Side-chain replacements in a nanobody against NrdH

The target, glutaredoxin-like protein NrdH: MLTVYSKPNCIQCEMTKMWLNRNKIKYETVDVSEHPEKLEEIKLNGFQQLPVVALDDHFENAWSGFNLDRLEEFKESR

The starting nanobody: QVQLQESGGGLVQPGGSLRLSCTASESLSNYYAIGWYRQISGKERELVARIFIEIDITDYSDSVKGRFTITRDNTKNTVYLQMNSLKRGDTAVYYCNAIRQRPGPPENIWGQGTQVTVSS

The predicted pose of the binder on its target:
């Protein structure tokens, strides 16, 4: 299950979600502006921008920002 | 130093049509998104239509779906808003908006606005 860590007024977050929706890929969202503990967890894992996209809450293969190459790679692997 | 130049506004009767144009000073590929917002007098600026450039997805407000169509011409760095079946409630100042890609925070760019008036 993909998790998209996002915030309001984040164009790259919107682009990521719209791409996932277009491709009928299920995901959960976490609004880090409402969850400061999640924001700190993201920073501790070395990410400095949103969105952060993680599989099964594992950050070792996560990415940040709108990243079409990583999104396409995920789509092809499922 | 106009970064977005709108044109095509004016006065039209209910049921009529107008086409707005917005020409950017740079390639549309430099943007995450470009499109139109409008401000109806006494209300906050609201989304009308926009294109997410890299993924080529369009987004319309419910109030304009089926009546307005946004398109683009990459060779002219221009987006168009075709407005059909205009209603008096569409009277507003229409603003072109682009969100420029940057390594840091995206840059929000606004045009000067163009008045659209729907009245008999």
């Amino acid at each position: 299950m993909l998790t998209v860590y996002s915030k309001p007024n984040c164009i790259q977050c919107e682009m990521t979600k719209m791409w996932l929706n277009r491709n009928k890929i299920k995901y959960e969202t976490v609004d880090v502006s409402e969850h400061p503990e999640k924001l700190e967890e993201i920073k501790l894992n070395g990410f400095q921008q949103l969105p952060v996209v993680a599989l099964d809450d594992h950050f070792e293969n996560a990415w940040s920002g709108f990243n079409l190459d990583r999104l396409e790679e995920f789509k092809e692997s499922r | 130093q106009v970064q977005l130049q709108e044109s095509g506004g004016g006065l039209v009767q209910p049921g009529g049509s107008l086409r707005l144009s917005c020409t950017a000073s740079e390639s549309l590929s430099n943007y995450y998104a470009i499109g139109w917002y409008r401000q109806i007098s006494g209300k906050e600026r609201e989304l009308v239509a926009r294109i997410f450039i890299e993924i080529d997805i369009t987004d319309y407000s419910d109030s304009v779906k089926g009546r307005f169509t946004i398109t683009r011409d990459n060779t002219k760095n221009t987006v168009y808003l075709q407005m059909n079946s205009l209603k008096r409630g569409d009277t507003a100042v229409y603003y072109c908006n682009a969100i420029r890609q940057r390594p840091g925070p995206p840059e929000n760019i606004w045009g000067q606005g163009t008045q659209v008036t729907v009245s008999s």

The site was a largely helical surface of NrdH, formed by Ile11, Gln12, Glu14, Met15, Met18, Trp19 and Arg22, together with Phe66 from a loop. The nanobody met it with Tyr32 in CDR1, with Arg50, Phe52, Glu54, Ile55 and Ile57 in CDR2, and with Ile99 and Pro106 in CDR3. Numbering runs sequentially along each chain, without an antibody scheme.

All structures and binding effects described here were computed, and none was measured. Each variant was made from and compared with the template, the best design up to that point. Every replacement was in the nanobody.

1. The first variant combined p.Ile55Phe and p.Pro103Arg. Ile55 lay against the target's Met15 and Phe66, while Pro103 in CDR3 had no lasting contact. The pair was predicted to weaken binding greatly. No reliable complex emerged, and the effects of the larger side chain and the added charge could not be separated.

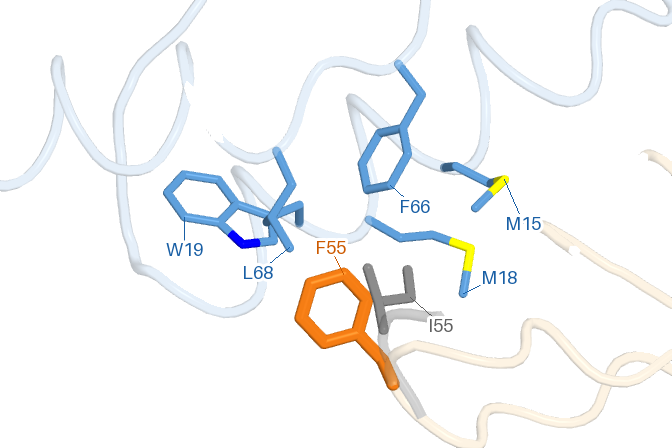
Replacement p.Ile55Phe near target Met15, Met18, Trp19 and Phe66, with the old side chain gray, the new one orange and target residues blue. These views use one predicted model apiece and draw its polar contacts as dashes; the text counts only contacts that most of the models share.

2. Next came p.Phe52Met, p.Ile55Leu and p.Ile99Thr. Phe52 rested on the target's Ile11, Met15 and Met18, Ile55 on Met15 and Phe66, and Ile99 on Ile11. For this variant, the predicted strength of binding shrank, and its placement was uncertain. Losing a rigid ring and adding a hydroxyl may have loosened the nonpolar packing.

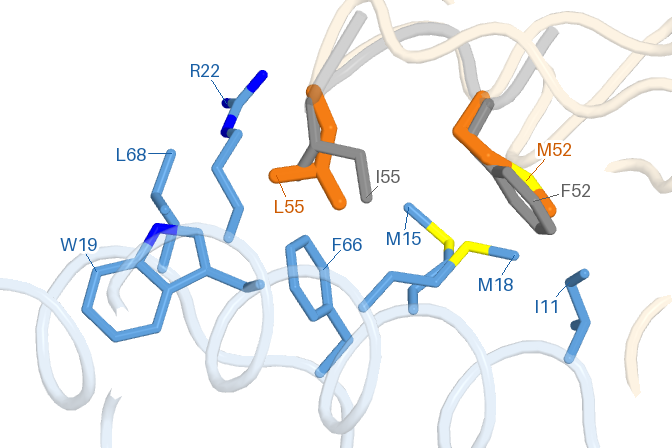
Replacements p.Phe52Met and p.Ile55Leu near target Ile11, Met15, Met18 and Phe66.

3. Three CDR2 residues changed in p.Arg50Asn, p.Asp56Glu and p.Ile57Glu. Arg50 formed a salt bridge with the target's Glu14, Asp56 grazed Arg22, and Ile57 leaned on Met18 and Arg22. Modelled binding trailed that of the template by far, with no dependable pose. One possible cost was putting a carboxylate, which favors water, against the target's nonpolar Met18.

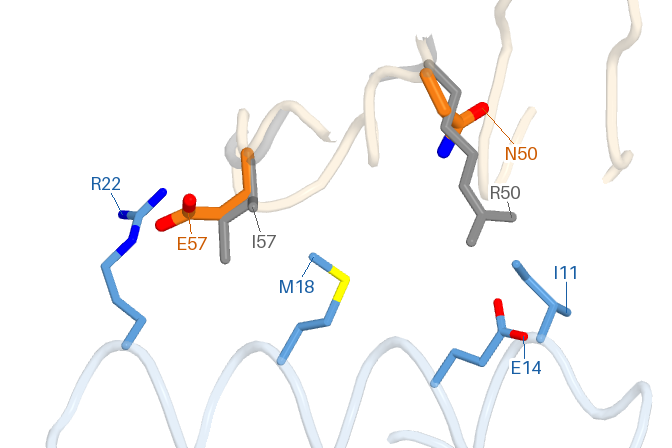
Replacements p.Arg50Asn and p.Ile57Glu near target Glu14, Met18 and Arg22.

4. Here p.Ile55Phe was made alone, at the contact with the target's Met15 and Phe66. It was expected to weaken binding sharply, and the nanobody could not be placed reliably. In the starting background, this replacement was therefore enough to produce a loss like that of variant 1.

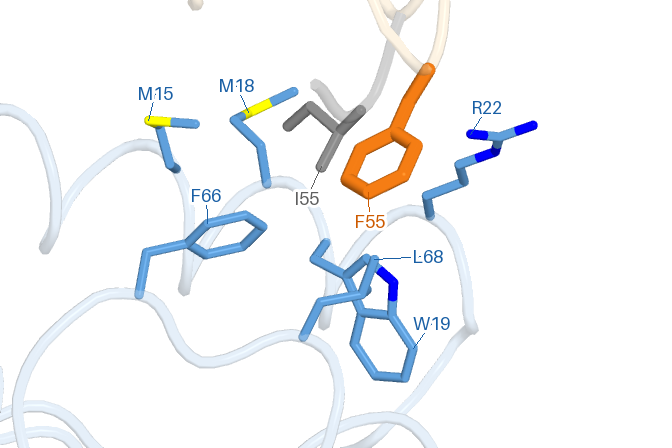
Replacement p.Ile55Phe near target Met15, Met18, Trp19, Arg22 and Phe66.

5. The replacements p.Tyr31Phe in CDR1 and p.Gln101Pro and p.Arg102Gln in CDR3 involved residues with no persistent hold on the target. The computed strength of binding fell, and the pose became doubtful. Direct contacts did not explain this, although proline restricts the backbone and might have reshaped CDR3.

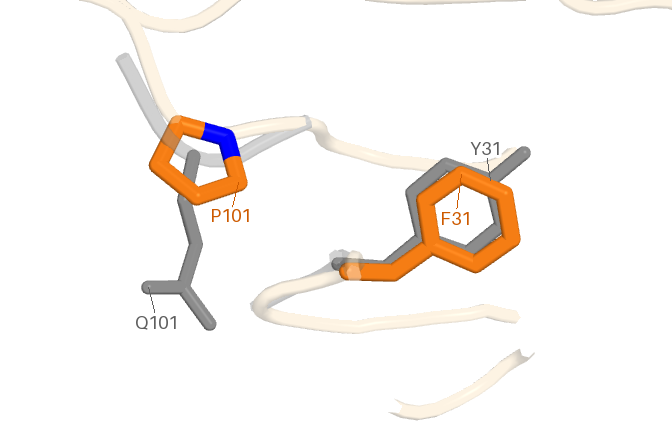
Replacements p.Tyr31Phe and p.Gln101Pro, with no target residue near enough to draw.

6. This variant joined p.Ile55Phe, beside the target's Met15 and Phe66, to p.Pro106Leu, where proline sat against Ile11. Predicted binding fell far short of the template's, again without a trustworthy complex. Leu106 did not rescue Phe55, and its own effect remained hidden.

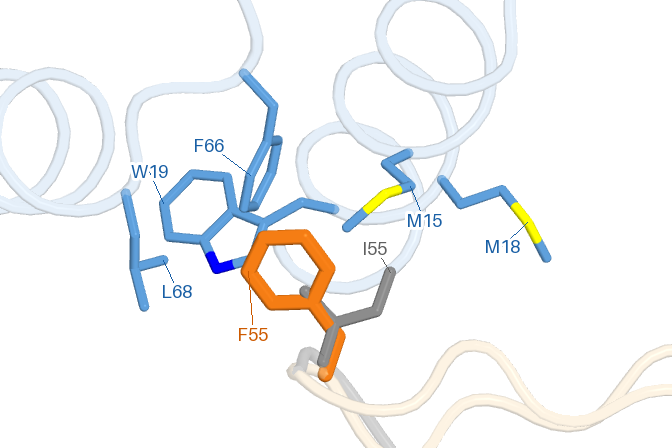
Replacement p.Ile55Phe near target Met15, Met18, Trp19 and Phe66.

7. The neighboring replacements p.Glu54Leu and p.Ile55Phe were made together. Both old residues touched the target's Phe66, and Ile55 also touched Met15. The pair was predicted to strengthen binding, and this variant became the template. Leu54 covered the target's Met15 and Phe66. Phe55 spread across Met15, Met18, Trp19, Arg22 and Phe66, and gained a backbone hydrogen bond with Arg22. The nanobody's Pro106 also reached the target's Gln12.

Only Leu54 distinguished this design from variant 4. Exchanging a charge for a nonpolar side chain plausibly let the ring settle among the target's methionines and aromatics. Leu54 was never tested without Phe55, so the pair is best read as a unit.

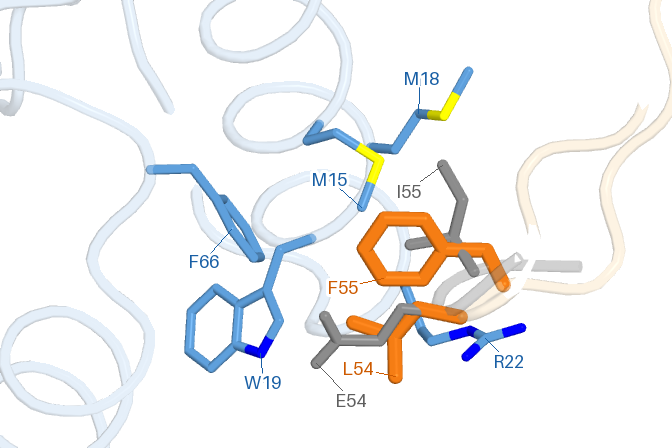
Replacements p.Glu54Leu and p.Ile55Phe near target Met15, Met18, Trp19, Arg22 and Phe66.

8. Isoleucine entered twice, through p.Phe52Ile and p.Pro106Ile. Phe52 now contacted the target's Ile11, Glu14 and Met18, and Pro106 contacted Ile11 and Gln12. The modelled strength of binding dropped steeply, leaving no credible pose. Isoleucine branches close to the backbone and may have been a poor substitute for either ring.

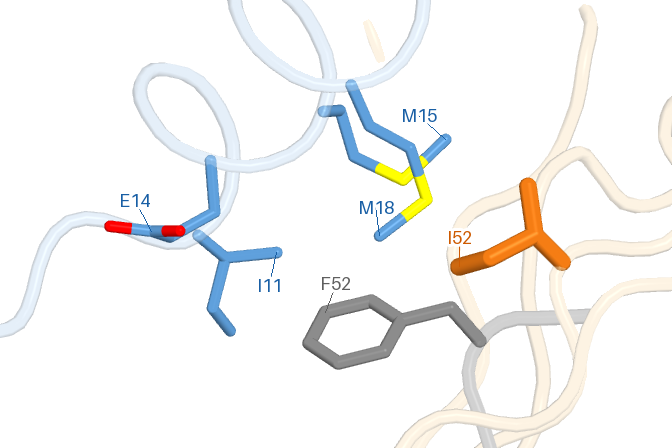
Replacement p.Phe52Ile near target Ile11, Glu14, Met15 and Met18.

9. In p.Phe55Met and p.Ile57Val, the old residues were the ring spanning the target's Met15, Met18, Trp19, Arg22 and Phe66, and the isoleucine on Met18. Computed binding trailed that of the template. Met55 kept most of the ring's partners but lost both the packing and the hydrogen bond with Arg22. Val57 only brushed Met18 and Arg22. Reduced coverage at either position could account for the decline.

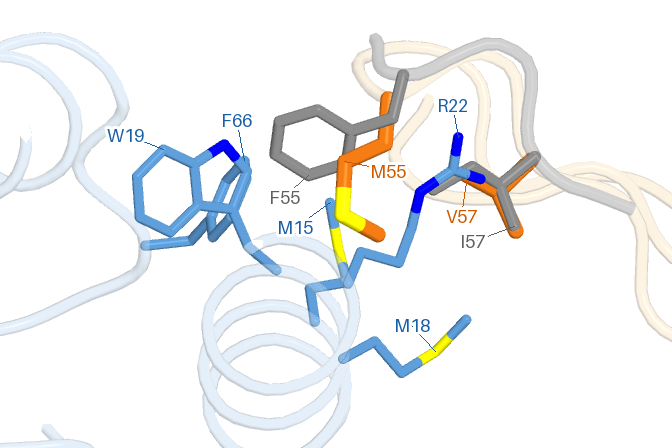
Replacements p.Phe55Met and p.Ile57Val near target Met15, Met18, Trp19, Arg22 and Phe66.

10. The single replacement p.Arg102Gly removed a CDR3 side chain that had no regular partner on the target. It was expected to leave binding about unchanged, and the template was kept. Gly102 formed no lasting contact either, suggesting that the arginine contributed little.

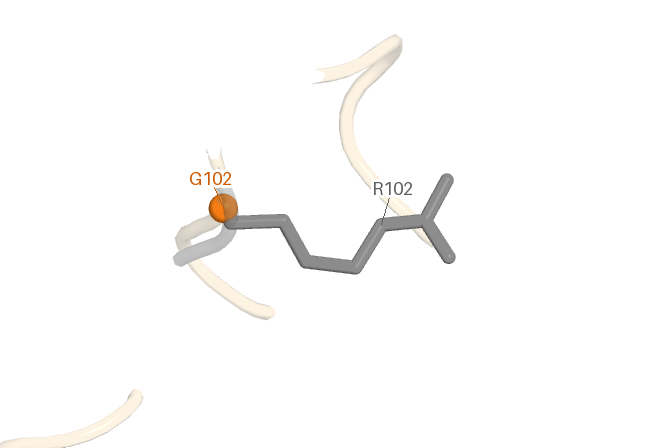
Replacement p.Arg102Gly, with no target residue near enough to draw.

11. In CDR1, p.Ala33Thr enlarged a residue at the fringe of the target's Ile11. The predicted strength of binding grew, and the variant became the template. Thr33 still made only glancing contact with Ile11, so the contacts did not explain the gain. It may have filled a little space or steadied the loop.

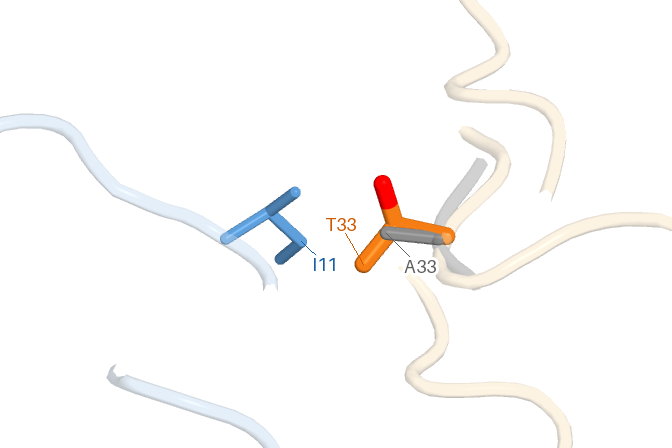
Replacement p.Ala33Thr beside target Ile11.

12. This variant carried p.Tyr31Phe, p.Arg50Lys and p.Pro106Leu. Tyr31 had no stable contact, Arg50 paired with the target's Glu14, and Pro106 lay on Ile11 and Gln12. Modelled binding lagged far behind the template's. Phe31 stayed unengaged, Lys50 preserved the salt bridge, and Phe52 picked up the target's Glu14. Leu106 held Ile11 but not Gln12. These modest shifts gave no clear explanation for so large a loss.

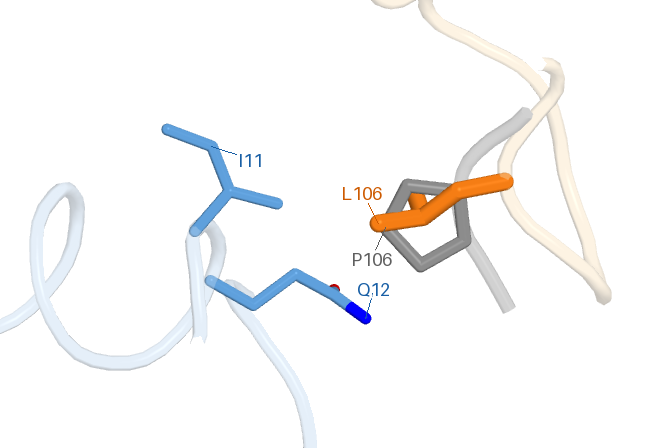
Replacement p.Pro106Leu beside target Ile11 and Gln12.

13. Polar groups were introduced by p.Phe52Tyr and p.Phe55Asn. Phe52 bore on the target's Ile11, Met15 and Met18, and Phe55 on Met15, Met18, Trp19 and Arg22. The pair was predicted to weaken binding severely, and no convincing complex formed. Burying a hydroxyl or an amide against this nonpolar surface was probably costly.

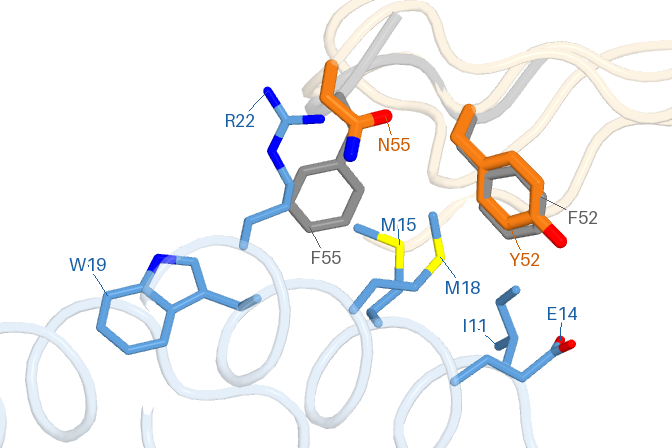
Replacements p.Phe52Tyr and p.Phe55Asn near target Ile11, Met15, Met18, Trp19 and Arg22.

14. Here p.Pro106Leu stood alone, replacing the proline on the target's Ile11 and Gln12. The computed strength of binding shrank greatly. Leu106 kept both partners, while Thr33 closed on the target's Ile11 and Phe55 on Phe66. However, Tyr32 left Ile11, and Arg50 lost its salt bridge with Glu14. In this background the longer side chain seemed to unsettle its surroundings, which may also have affected variant 12.

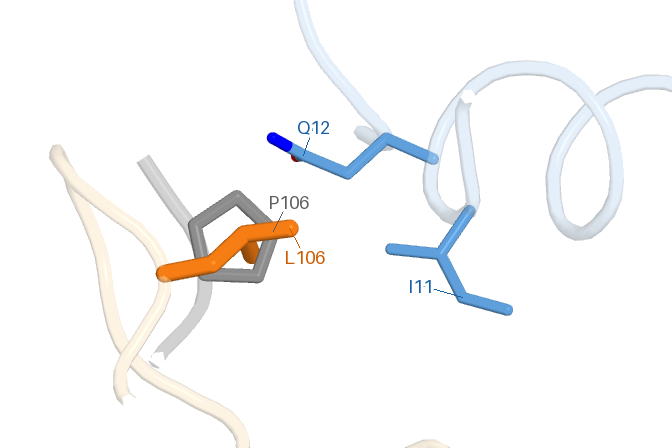
Replacement p.Pro106Leu beside target Ile11 and Gln12.

15. CDR2 received p.Arg50Met, p.Phe55Ile and p.Ile57Phe. Arg50 paired with the target's Glu14, Phe55 covered Met15, Met18, Trp19 and Arg22, and Ile57 touched Met18. Predicted binding was far below the template's, and the pose was unresolved. A ring at 57 apparently could not stand in for one at 55, though the lost charge complicated that reading.

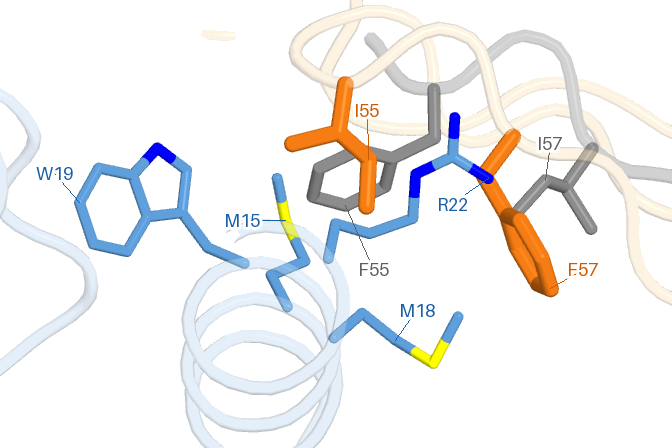
Replacements p.Phe55Ile and p.Ile57Phe near target Met15, Met18, Trp19 and Arg22.

16. The replacements p.Phe52Met and p.Phe55Tyr altered the ring on the target's Ile11, Met15 and Met18 and the ring on Met15, Met18, Trp19 and Arg22. They were expected to weaken binding substantially, and no reliable placement was found. Methionine may have been too flexible at 52, or the hydroxyl at 55 may have lacked room or a partner.

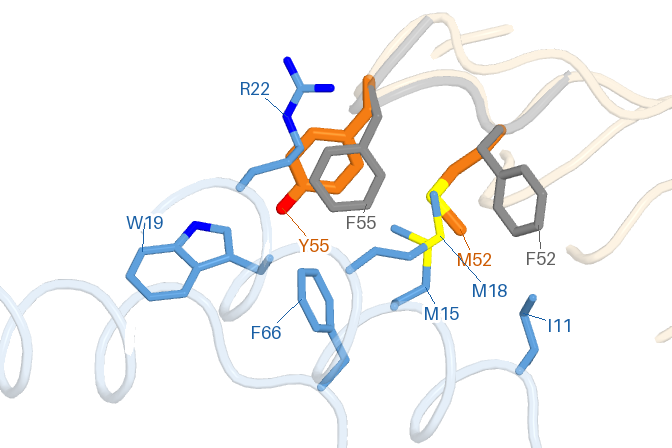
Replacements p.Phe52Met and p.Phe55Tyr near target Ile11, Met15, Met18, Trp19 and Arg22.

17. CDR3 received p.Ile99Val, p.Pro103Arg and p.Pro106Leu. Ile99 rested on the target's Ile11, Pro103 skimmed Gln49, and Pro106 lay on Ile11 and Gln12. The modelled strength of binding grew, making this variant the template. Val99 kept Ile11, Leu106 rested on Gln12, and Arg103 found no steady partner. Thr33 gained packing on the target's Ile11, Phe52 on Glu14 and Phe55 on Phe66, while Leu54 left Met15 and the Arg50 salt bridge disappeared.

Variant 14 had also lost that bridge, so its loss alone did not decide the outcome. The smaller Val99 may have made room for Leu106, or removing Pro103 may have let the loop adjust. Neither possibility was tested separately.

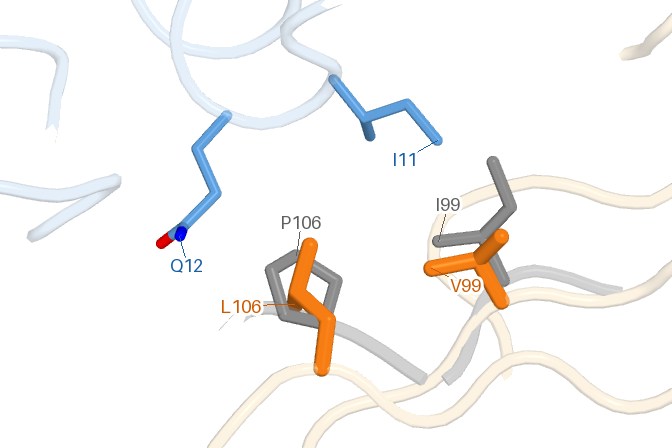
Replacements p.Ile99Val and p.Pro106Leu beside target Ile11 and Gln12.

18. With p.Leu106Thr, a shorter, more polar residue replaced the leucine on the target's Gln12. Computed binding trailed the template's by a wide margin. Thr106 hardly reached Gln12, and Val99 lost the target's Ile11, although Leu54 regained Met15. This suggested that Leu106 helped seat the reshaped CDR3.

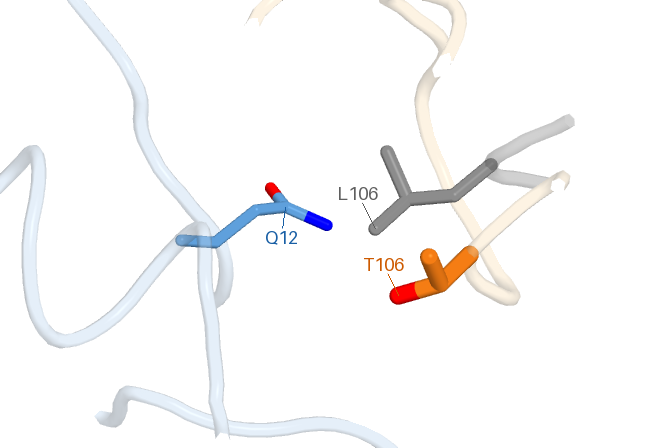
Replacement p.Leu106Thr beside target Gln12.

19. The replacement p.Ile57Thr changed the CDR2 residue lying on the target's Met18. It was predicted to weaken binding, and the template stayed. Thr57 merely skirted Met18 and Arg22, as valine had in variant 9, so isoleucine's extra reach probably mattered.

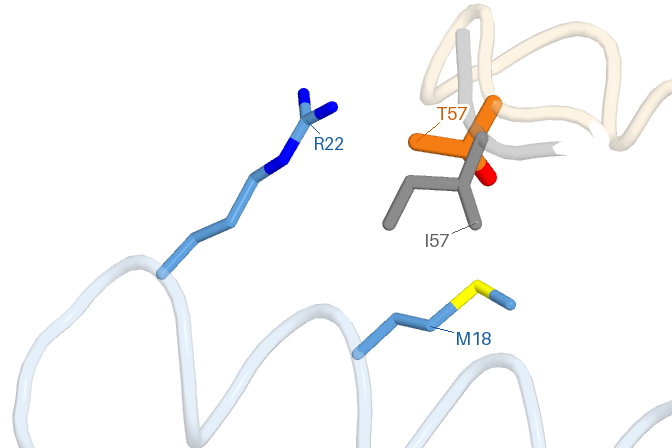
Replacement p.Ile57Thr beside target Met18 and Arg22.

The best design overall was variant 17, which carried p.Ala33Thr, p.Glu54Leu, p.Ile55Phe, p.Ile99Val, p.Pro103Arg and p.Pro106Leu. It was predicted to bind far better than the starting nanobody, and its interface was modelled with confidence.

Its sequence: QVQLQESGGGLVQPGGSLRLSCTASESLSNYYTIGWYRQISGKERELVARIFILFDITDYSDSVKGRFTITRDNTKNTVYLQMNSLKRGDTAVYYCNAVRQRRGPLENIWGQGTQVTVSS

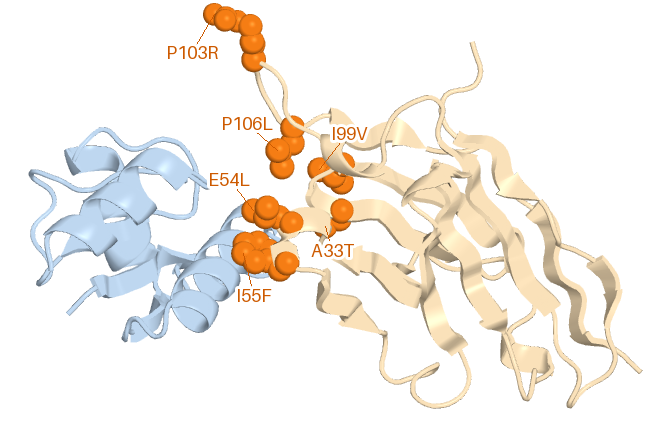
The whole final complex, with the target pale blue, the nanobody pale orange and side chains that differ from the start as orange spheres.

The predictions favored broad nonpolar coverage of this target by CDR2. The nanobody's Phe55, accompanied by Leu54, covered the target's Met15, Met18, Trp19, Arg22 and Phe66, while Phe52 and the full length of Ile57 added packing on Met18. Around the target's Ile11 and Gln12, they favored Tyr32, which was never varied, with Thr33 and a CDR3 combining Val99, Arg103 and Leu106. The salt bridge to the target's Glu14 was dispensable in the best design, though no variant replacing Arg50 improved.

The predictions argued against shortening the nanobody's residue 57 or making it polar, and against threonine at 106. Every variant that replaced Phe52 or the established Phe55 also fared worse, although each carried other changes. Above all, they favored choosing neighbors together, since Phe55 and Leu106 each caused a large predicted loss alone and each belonged to the best design once nearby residues had changed.